Interviewer: The target is the endoribonuclease YbeY from the Microgenomates group, possibly one domain of it: MLKLFINTESRYPVTRSLISTAIENTLEERKMKGDIEVSVSIVGDRKMRELNKKYRNIDDTTDVLSFPLEDPSDARPFVDAPDNVMRLGDIVVSYPQAIEEATEENKLVDQKINELVEHGLLHLLGYHHD

The starting binder is this nanobody: QVQLQESGGGLVQPGGSLRLSCAASGSDLLIIAMGWYRQPPGKQREWVATITFMGRIRYADSVKGRFAISRDNAKNTVYLQMNDLKPEDTAVYYCNARARGSKSWGQGTQVTVSS

Folding the sequences together gives this model.
Amino acid sequence: MLKLFINTESRYPVTRSLISTAIENTLEERKMKGDIEVSVSIVGDRKMRELNKKYRNIDDTTDVLSFPLEDPSDARPFVDAPDNVMRLGDIVVSYPQAIEEATEENKLVDQKINELVEHGLLHLLGYHHD
Amino acid sequence: QVQLQESGGGLVQPGGSLRLSCAASGSDLLIIAMGWYRQPPGKQREWVATITFMGRIRYADSVKGRFAISRDNAKNTVYLQMNDLKPEDTAVYYCNARARGSKSWGQGTQVTVSS
Repeated sequence: MLKLFINTESRYPVTRSLISTAIENTLEERKMKGDIEVSVSIVGDRKMRELNKKYRNIDDTTDVLSFPLEDPSDARPFVDAPDNVMRLGDIVVSYPQAIEEATEENKLVDQKINELVEHGLLHLLGYHHD
Repeated sequence: QVQLQESGGGLVQPGGSLRLSCAASGSDLLIIAMGWYRQPPGKQREWVATITFMGRIRYADSVKGRFAISRDNAKNTVYLQMNDLKPEDTAVYYCNARARGSKSWGQGTQVTVSS
């Protein structure tokens, strides 16, 4: 079962059901089982730039960042509630970057946000592109 | 490596309050999550509360409504406000932090709830 948290602002409208469906489909395609928790935050470029600087040491905005809470290969997980919930971590998306990319690619902004969320989720699951 | 320093433990009567602090140090680290754990006498360490860098909070059922976790991201410090303390809250309280590629534990601070 998916437990999805979405944090956004009124100036950054998103369709929660579309994000939920994109995450569920990705988890199913990757054959993920059990209870899974994921957090998605939609932010502006100022907040994204701050996070990117602190996390990757890059003083610039970007479209999506992923912050894994657990490493599946780690034998010593972060100890949490004894509820067998897999807490993957946070996906953070820049709404301004999503708009810019949607415009350039002739897509709806909801389409672009779902693509960025899927990309961030794959990163949380350990599928990395260097 | 993140270094963690707990403080604020002590002896308190049932129904009393204590505030624990845990300061994290380490240059330019984003600490993704911080939490409090406790080890009661003769028992295994158990989870108490967690707070993430985006402010998502979770509590163990045994402390929900009595304890409040908070975080000061500018100081890399997590706090645990413990109210309405009970003898079963007696334990060594440990701070834990998750940063990119590392997990760290503090040395613990003793909390004793006794008449």

Where do they meet?

Designer: The binder's CDR1 rests on target Lys54, Tyr55 and Phe67. CDR2 reaches a sheet carrying target Glu37 and Asp90, while CDR3 and the framework hold a target loop including Leu69, Phe78 and Val79. Numbering is sequential along each chain, with no antibody scheme. Every structure and binding effect here is computed rather than measured.

Interviewer: Taking the best design so far as the parent, what does L30M/A33T/F53R do?

Designer: It scores far below the parent. Binder Leu30 lies against target Lys54, Tyr55 and Phe67, binder Phe53 against target Leu51, Phe67 and Asp90, and binder Ala33 grazes the loop. The mutant has no reliable placement. Putting arginine on a largely hydrophobic patch may be costly, but the three mutations can't be separated.

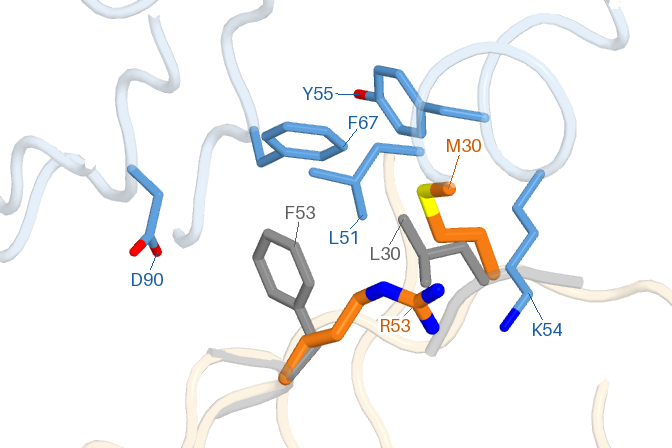
L30M/F53R laid onto the parent's pose near target Leu51, Tyr55 and Phe67, with old side chains gray, new ones orange and target residues blue. Here and below, any dashes link polar atoms that lie close in one sampled model; some don't hold up in repeat predictions, and the text doesn't count them.

Interviewer: What about I32F?

Designer: Predicted affinity is lower. Binder Ile32 touches target Phe67, and the larger ring adds Tyr55 and Pro68. However, binder Leu30 leaves target Phe67, and binder Arg58 loses its salt bridge to target Glu37. The bulk seems to displace its neighbours, even though binder Met54 gains contacts.

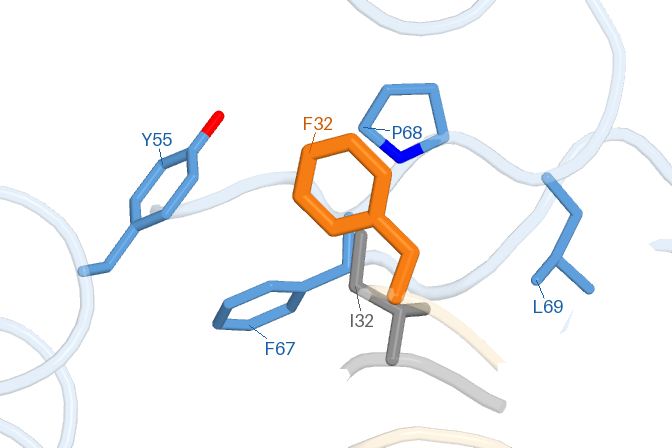
I32F beside target Tyr55, Phe67 and Pro68.

Interviewer: And F53P?

Designer: It is predicted to destabilize the complex greatly, leaving no dependable binding position. Proline removes the ring that covers target Leu51 and Phe67, and it also constrains the CDR2 backbone. Either could account for the loss.

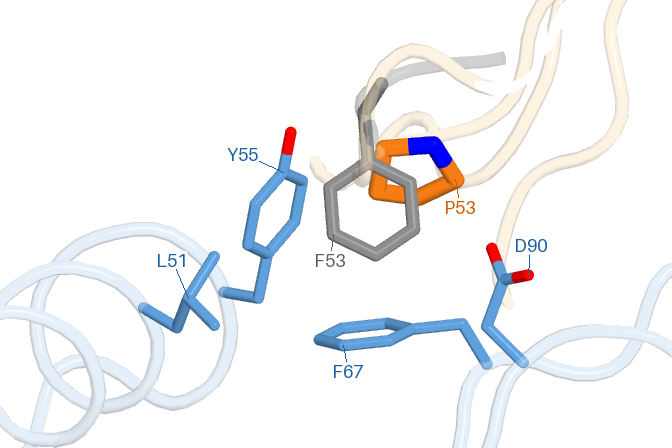
F53P near target Leu51, Phe67 and Asp90.

Interviewer: How does T50P/R56D/R58T fare?

Designer: Far below the parent, with its placement uncertain. In the parent, binder Thr50 touches target Phe78, binder Arg56 lies on target Phe5, and binder Arg58 pairs with target Glu37 and Asp80. Making CDR2 more negative near these acids may hurt, as may the proline.

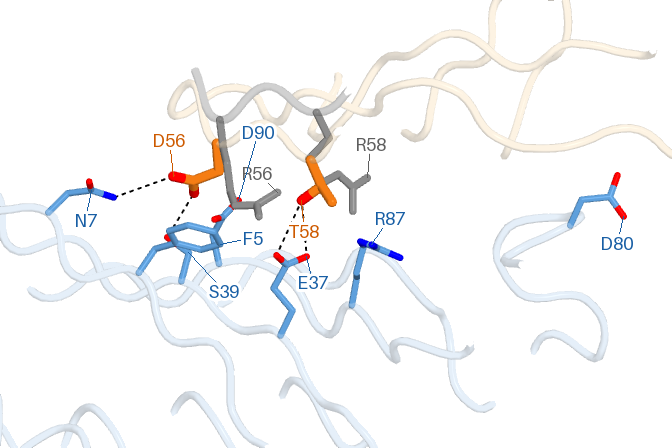
R56D/R58T with target Phe5, Glu37, Asp80 and Arg87.

Interviewer: What happens with A33S?

Designer: The mutant scores below the parent. Serine, like alanine, only brushes target Leu69 and Phe78, so its hydroxyl may sit by greasy groups without a partner. Elsewhere, binder Arg98 gains a hydrogen bond, but binder Leu30 leaves target Tyr55 and binder Arg58 leaves target Glu37.

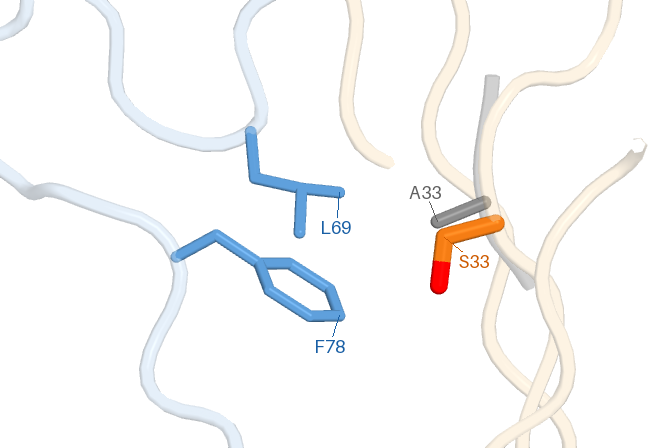
A33S beside target Leu69 and Phe78.

Interviewer: And I32V?

Designer: Its predicted affinity is lower. The shorter side chain meets target Leu69 instead of Phe67, and binder Arg58 and Arg100 lose polar links to target Glu37 and Tyr55, respectively. With both a larger and a smaller residue scoring lower, isoleucine appears to fit this space well.

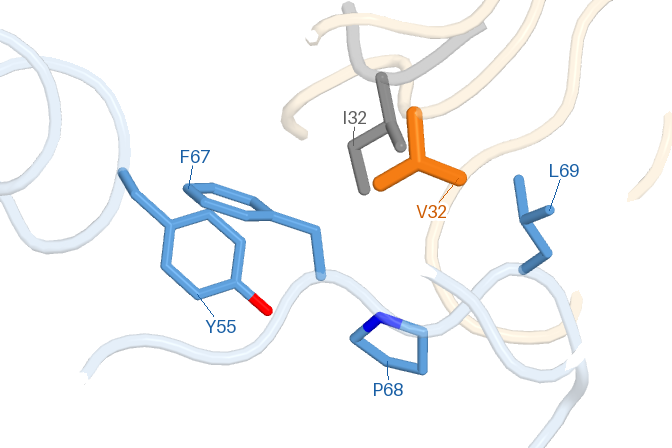
I32V near target Phe67 and Leu69.

Interviewer: What does R98V do in CDR3?

Designer: It is predicted to destabilize the complex. Binder Arg98 hydrogen-bonds to the backbone of target Leu69 and lies along Leu69 and Phe78. Valine just skims target Pro68 and Leu69. Its side chain can't donate that bond and is probably too short to cover the loop.

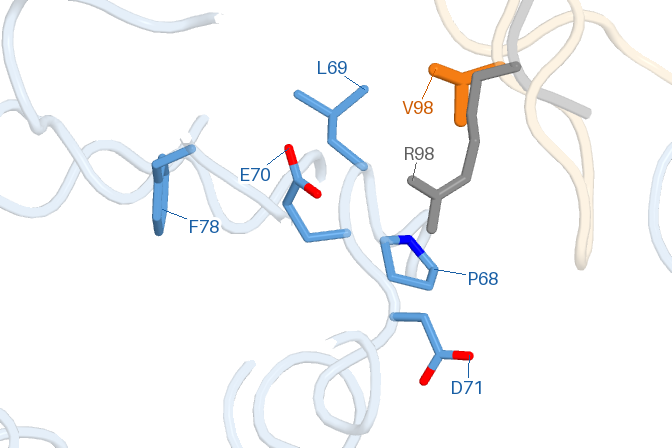
R98V with target Pro68, Leu69 and Phe78.

Interviewer: How about T50Q/F53K/R56L?

Designer: Predicted affinity is much lower, and no trustworthy pose emerges. The mutations alter the binder's contacts with target Phe78, the Leu51 and Phe67 patch, and Phe5, respectively. A charge at binder position 53 is again a suspect, though it isn't isolated.

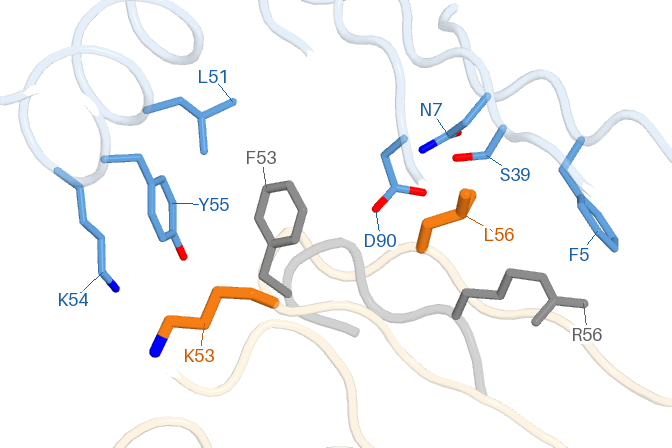
F53K/R56L near target Phe5, Leu51 and Asp90.

Interviewer: And R98E?

Designer: That scores far below the parent, without a settled binding position. Glutamate can't donate arginine's hydrogen bond to target Leu69, and it brings negative charge toward target Glu70 and Asp71. Repulsion would explain why it fares worse than neutral valine.

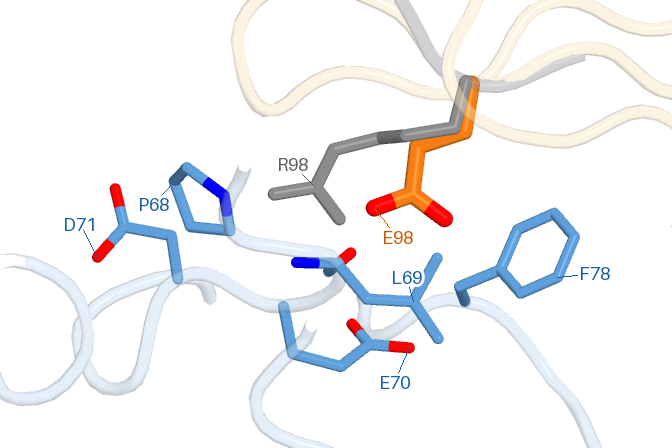
R98E laid onto the parent's pose beside target Leu69, Glu70 and Asp71.

Interviewer: What about T52R?

Designer: It is predicted to stabilize the complex, and this mutant becomes the parent. Binder Thr52 has no consistent target contact. Arginine reaches the sheet, forms salt bridges with target Glu37 and Asp90, hydrogen-bonds to Ser39 and leans on Leu69. Binder Arg58 gives up Glu37, while the backbone of binder Met54 bonds to target Asn7. One long cation serving two acids probably drives the gain.

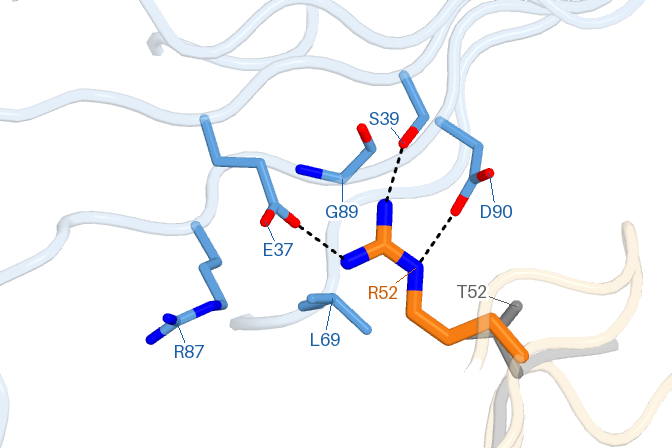
T52R with target Glu37, Ser39, Leu69 and Asp90.

Interviewer: What does M34T do?

Designer: It scores below the new parent. Neither residue at binder position 34 holds a target contact, so the effect is presumably indirect. CDR2 contacts rearrange, and the hydrogen bonds to target Ser39 and Asn7 disappear.

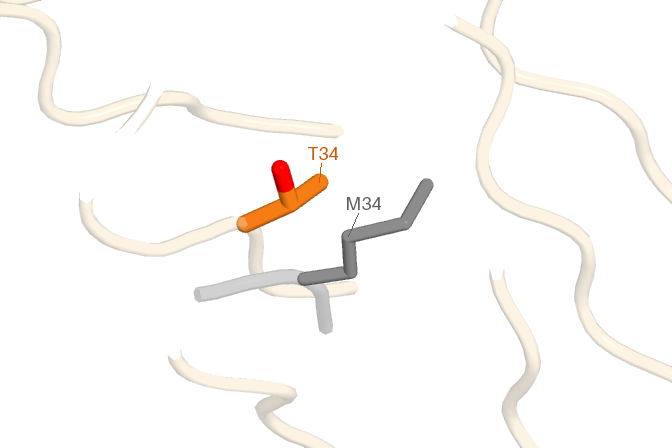
M34T, with no target residue close enough to draw.

Interviewer: And M34T/F53V/R98K?

Designer: Predicted affinity is higher, so all three carry forward. Binder Val53 keeps only target Phe67, while binder Met54 loses its Asn7 bond and settles onto target Leu51, Asp90 and Val92, perhaps using room the ring vacates. Binder Lys98 lies on target Leu69 and Phe78, without arginine's backbone bond or the salt bridges it makes to target Glu70 and Asp74 in the parent. Binder Thr34 stays out of contact. M34T alone scores lower, but how the credit divides here is unknown.

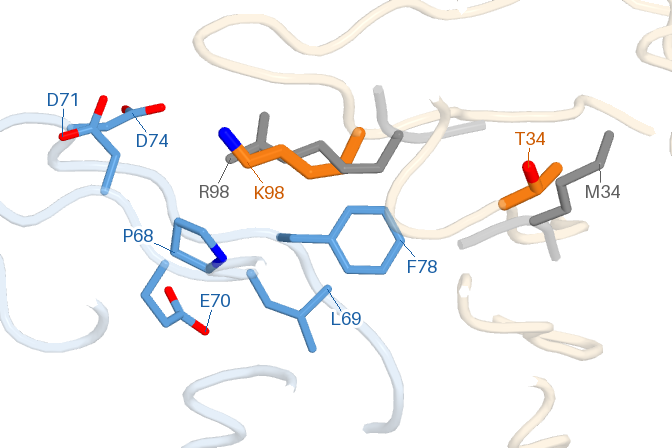
M34T/R98K, with target Leu69, Glu70, Asp74 and Phe78.

Interviewer: How does R58S fare?

Designer: It scores above the parent and replaces it. Binder Arg58 pairs with target Asp80 and Asp83 but also presses against the positive target Arg87. Serine merely grazes target Val79. Relief from repulsion or crowding may outweigh the lost bridges. Binder Trp47 also gains target Val79, binder Leu30 gains target Leu51, and binder Tyr37 moves its hydrogen bond from the backbone of Val79 to that of Phe78.

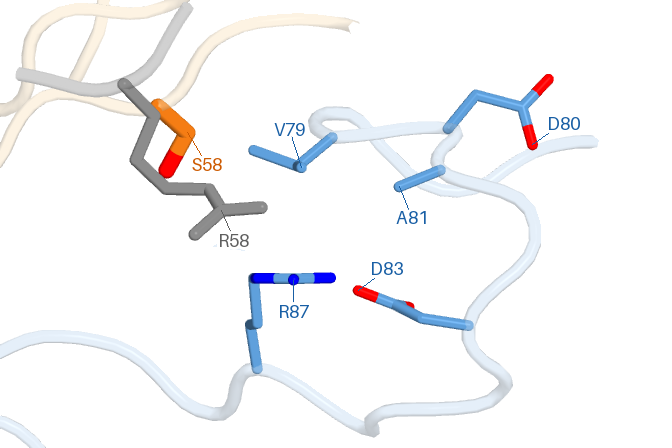
R58S near target Val79, Asp80, Asp83 and Arg87.

Interviewer: What happens with R52L/M54S/K98M?

Designer: Predicted affinity is far lower, with no convincing placement. Leucine can't make binder Arg52's bridges to target Glu37 and Asp90. Serine lacks binder Met54's reach toward target Leu51 and Val92, and methionine removes binder Lys98's charge near the acidic loop. Any of these could contribute.

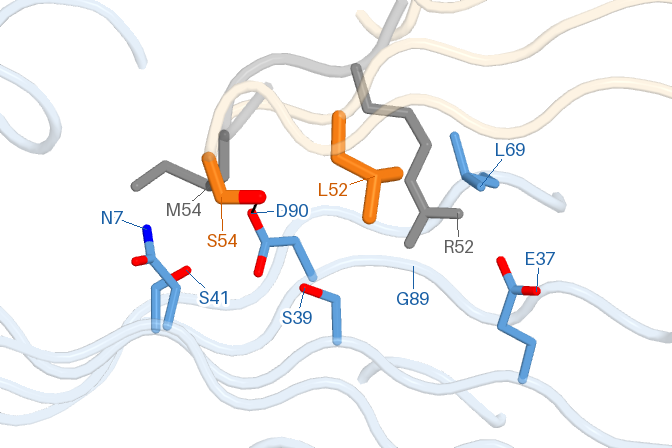
R52L/M54S with target Glu37, Ser41 and Asp90.

Interviewer: And V53K/K98N/R100T?

Designer: The mutant scores far below the parent and can't be placed reliably. It puts a charge where binder Val53 meets target Phe67, shortens the side chain lying on target Leu69 and Phe78, and removes binder Arg100, which rests on target Tyr55 and bonds to its backbone. The individual costs are unresolved.

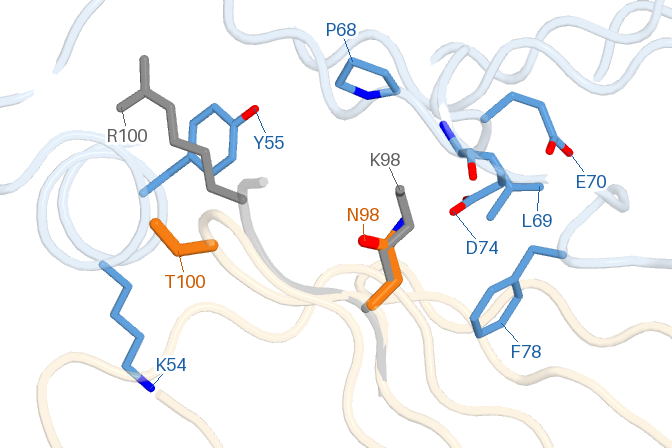
K98N/R100T laid onto the parent's pose near target Tyr55, Leu69 and Phe78.

Interviewer: What about M54L?

Designer: It is predicted to destabilize the complex. Leucine keeps target Ser41, Asp90 and Val92 but trades Leu51 for Phe67. Despite some new contacts elsewhere, binder Leu30 loses target Leu51, Phe67 and its backbone bond with target Lys54. Flexible, unbranched methionine may let both binder loops seat together.

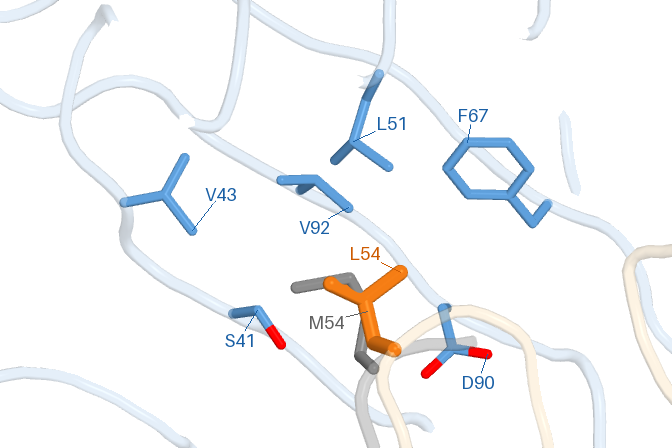
M54L among target Ser41, Leu51, Phe67 and Val92.

Interviewer: And I32V/K98H/K103H?

Designer: Predicted affinity is much lower. Binder Val32 exchanges target Tyr55 for Leu69. Binder His98 retains lysine's packing and adds a bond to the Leu69 backbone, but binder His103 lacks the salt bridge to target Asp74. Binder Leu30 also comes away from target Leu51 and Lys54. A loosened CDR1 and reduced positive charge may both matter.

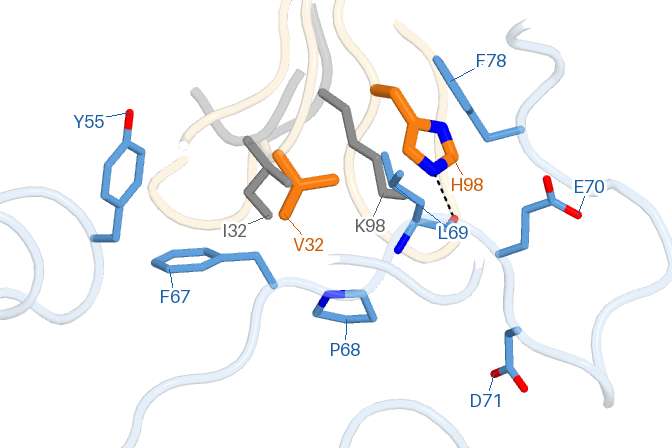
I32V/K98H with target Tyr55, Phe67, Leu69 and Phe78.

Interviewer: Which design comes out best overall?

Designer: The one carrying M34T/T52R/F53V/R58S/R98K. It scores far above the start, and its interface is predicted with confidence. Its sequence is: QVQLQESGGGLVQPGGSLRLSCAASGSDLLIIATGWYRQPPGKQREWVATIRVMGRISYADSVKGRFAISRDNAKNTVYLQMNDLKPEDTAVYYCNAKARGSKSWGQGTQVTVSS

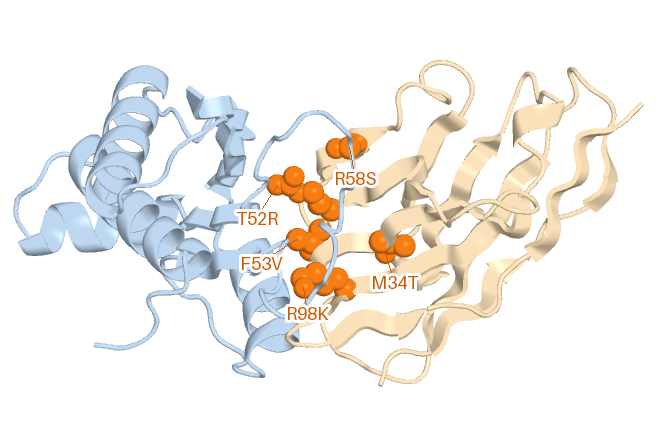
The whole final complex, with the target pale blue, the binder pale orange and side chains that differ from the start as orange spheres.

Interviewer: So what does this target want from a binder?

Designer: The predictions favor well-fitted hydrophobic side chains over target Leu51, Tyr55, Phe67 and Val92, supplied by binder Leu30, Ile32, Val53 and Met54. They also favor positive charge in particular places: binder Arg52 between target Glu37 and Asp90, binder Lys103 by target Asp74, and a long cation at binder position 98 along target Leu69 and Phe78. Binder Tyr37, Trp47 and Thr50 hold the target loop from Phe78 to Ala81, while binder Arg100 holds target Tyr55. At binder position 58, near target Arg87, small neutral serine is preferred once Arg52 is present.

On the binder, they disfavor resizing Ile32, serine at 33, proline at 53, leucine at 54, and valine or an acid at 98. Positive charge at 53 also looks unfavorable, although it appears only alongside other mutations.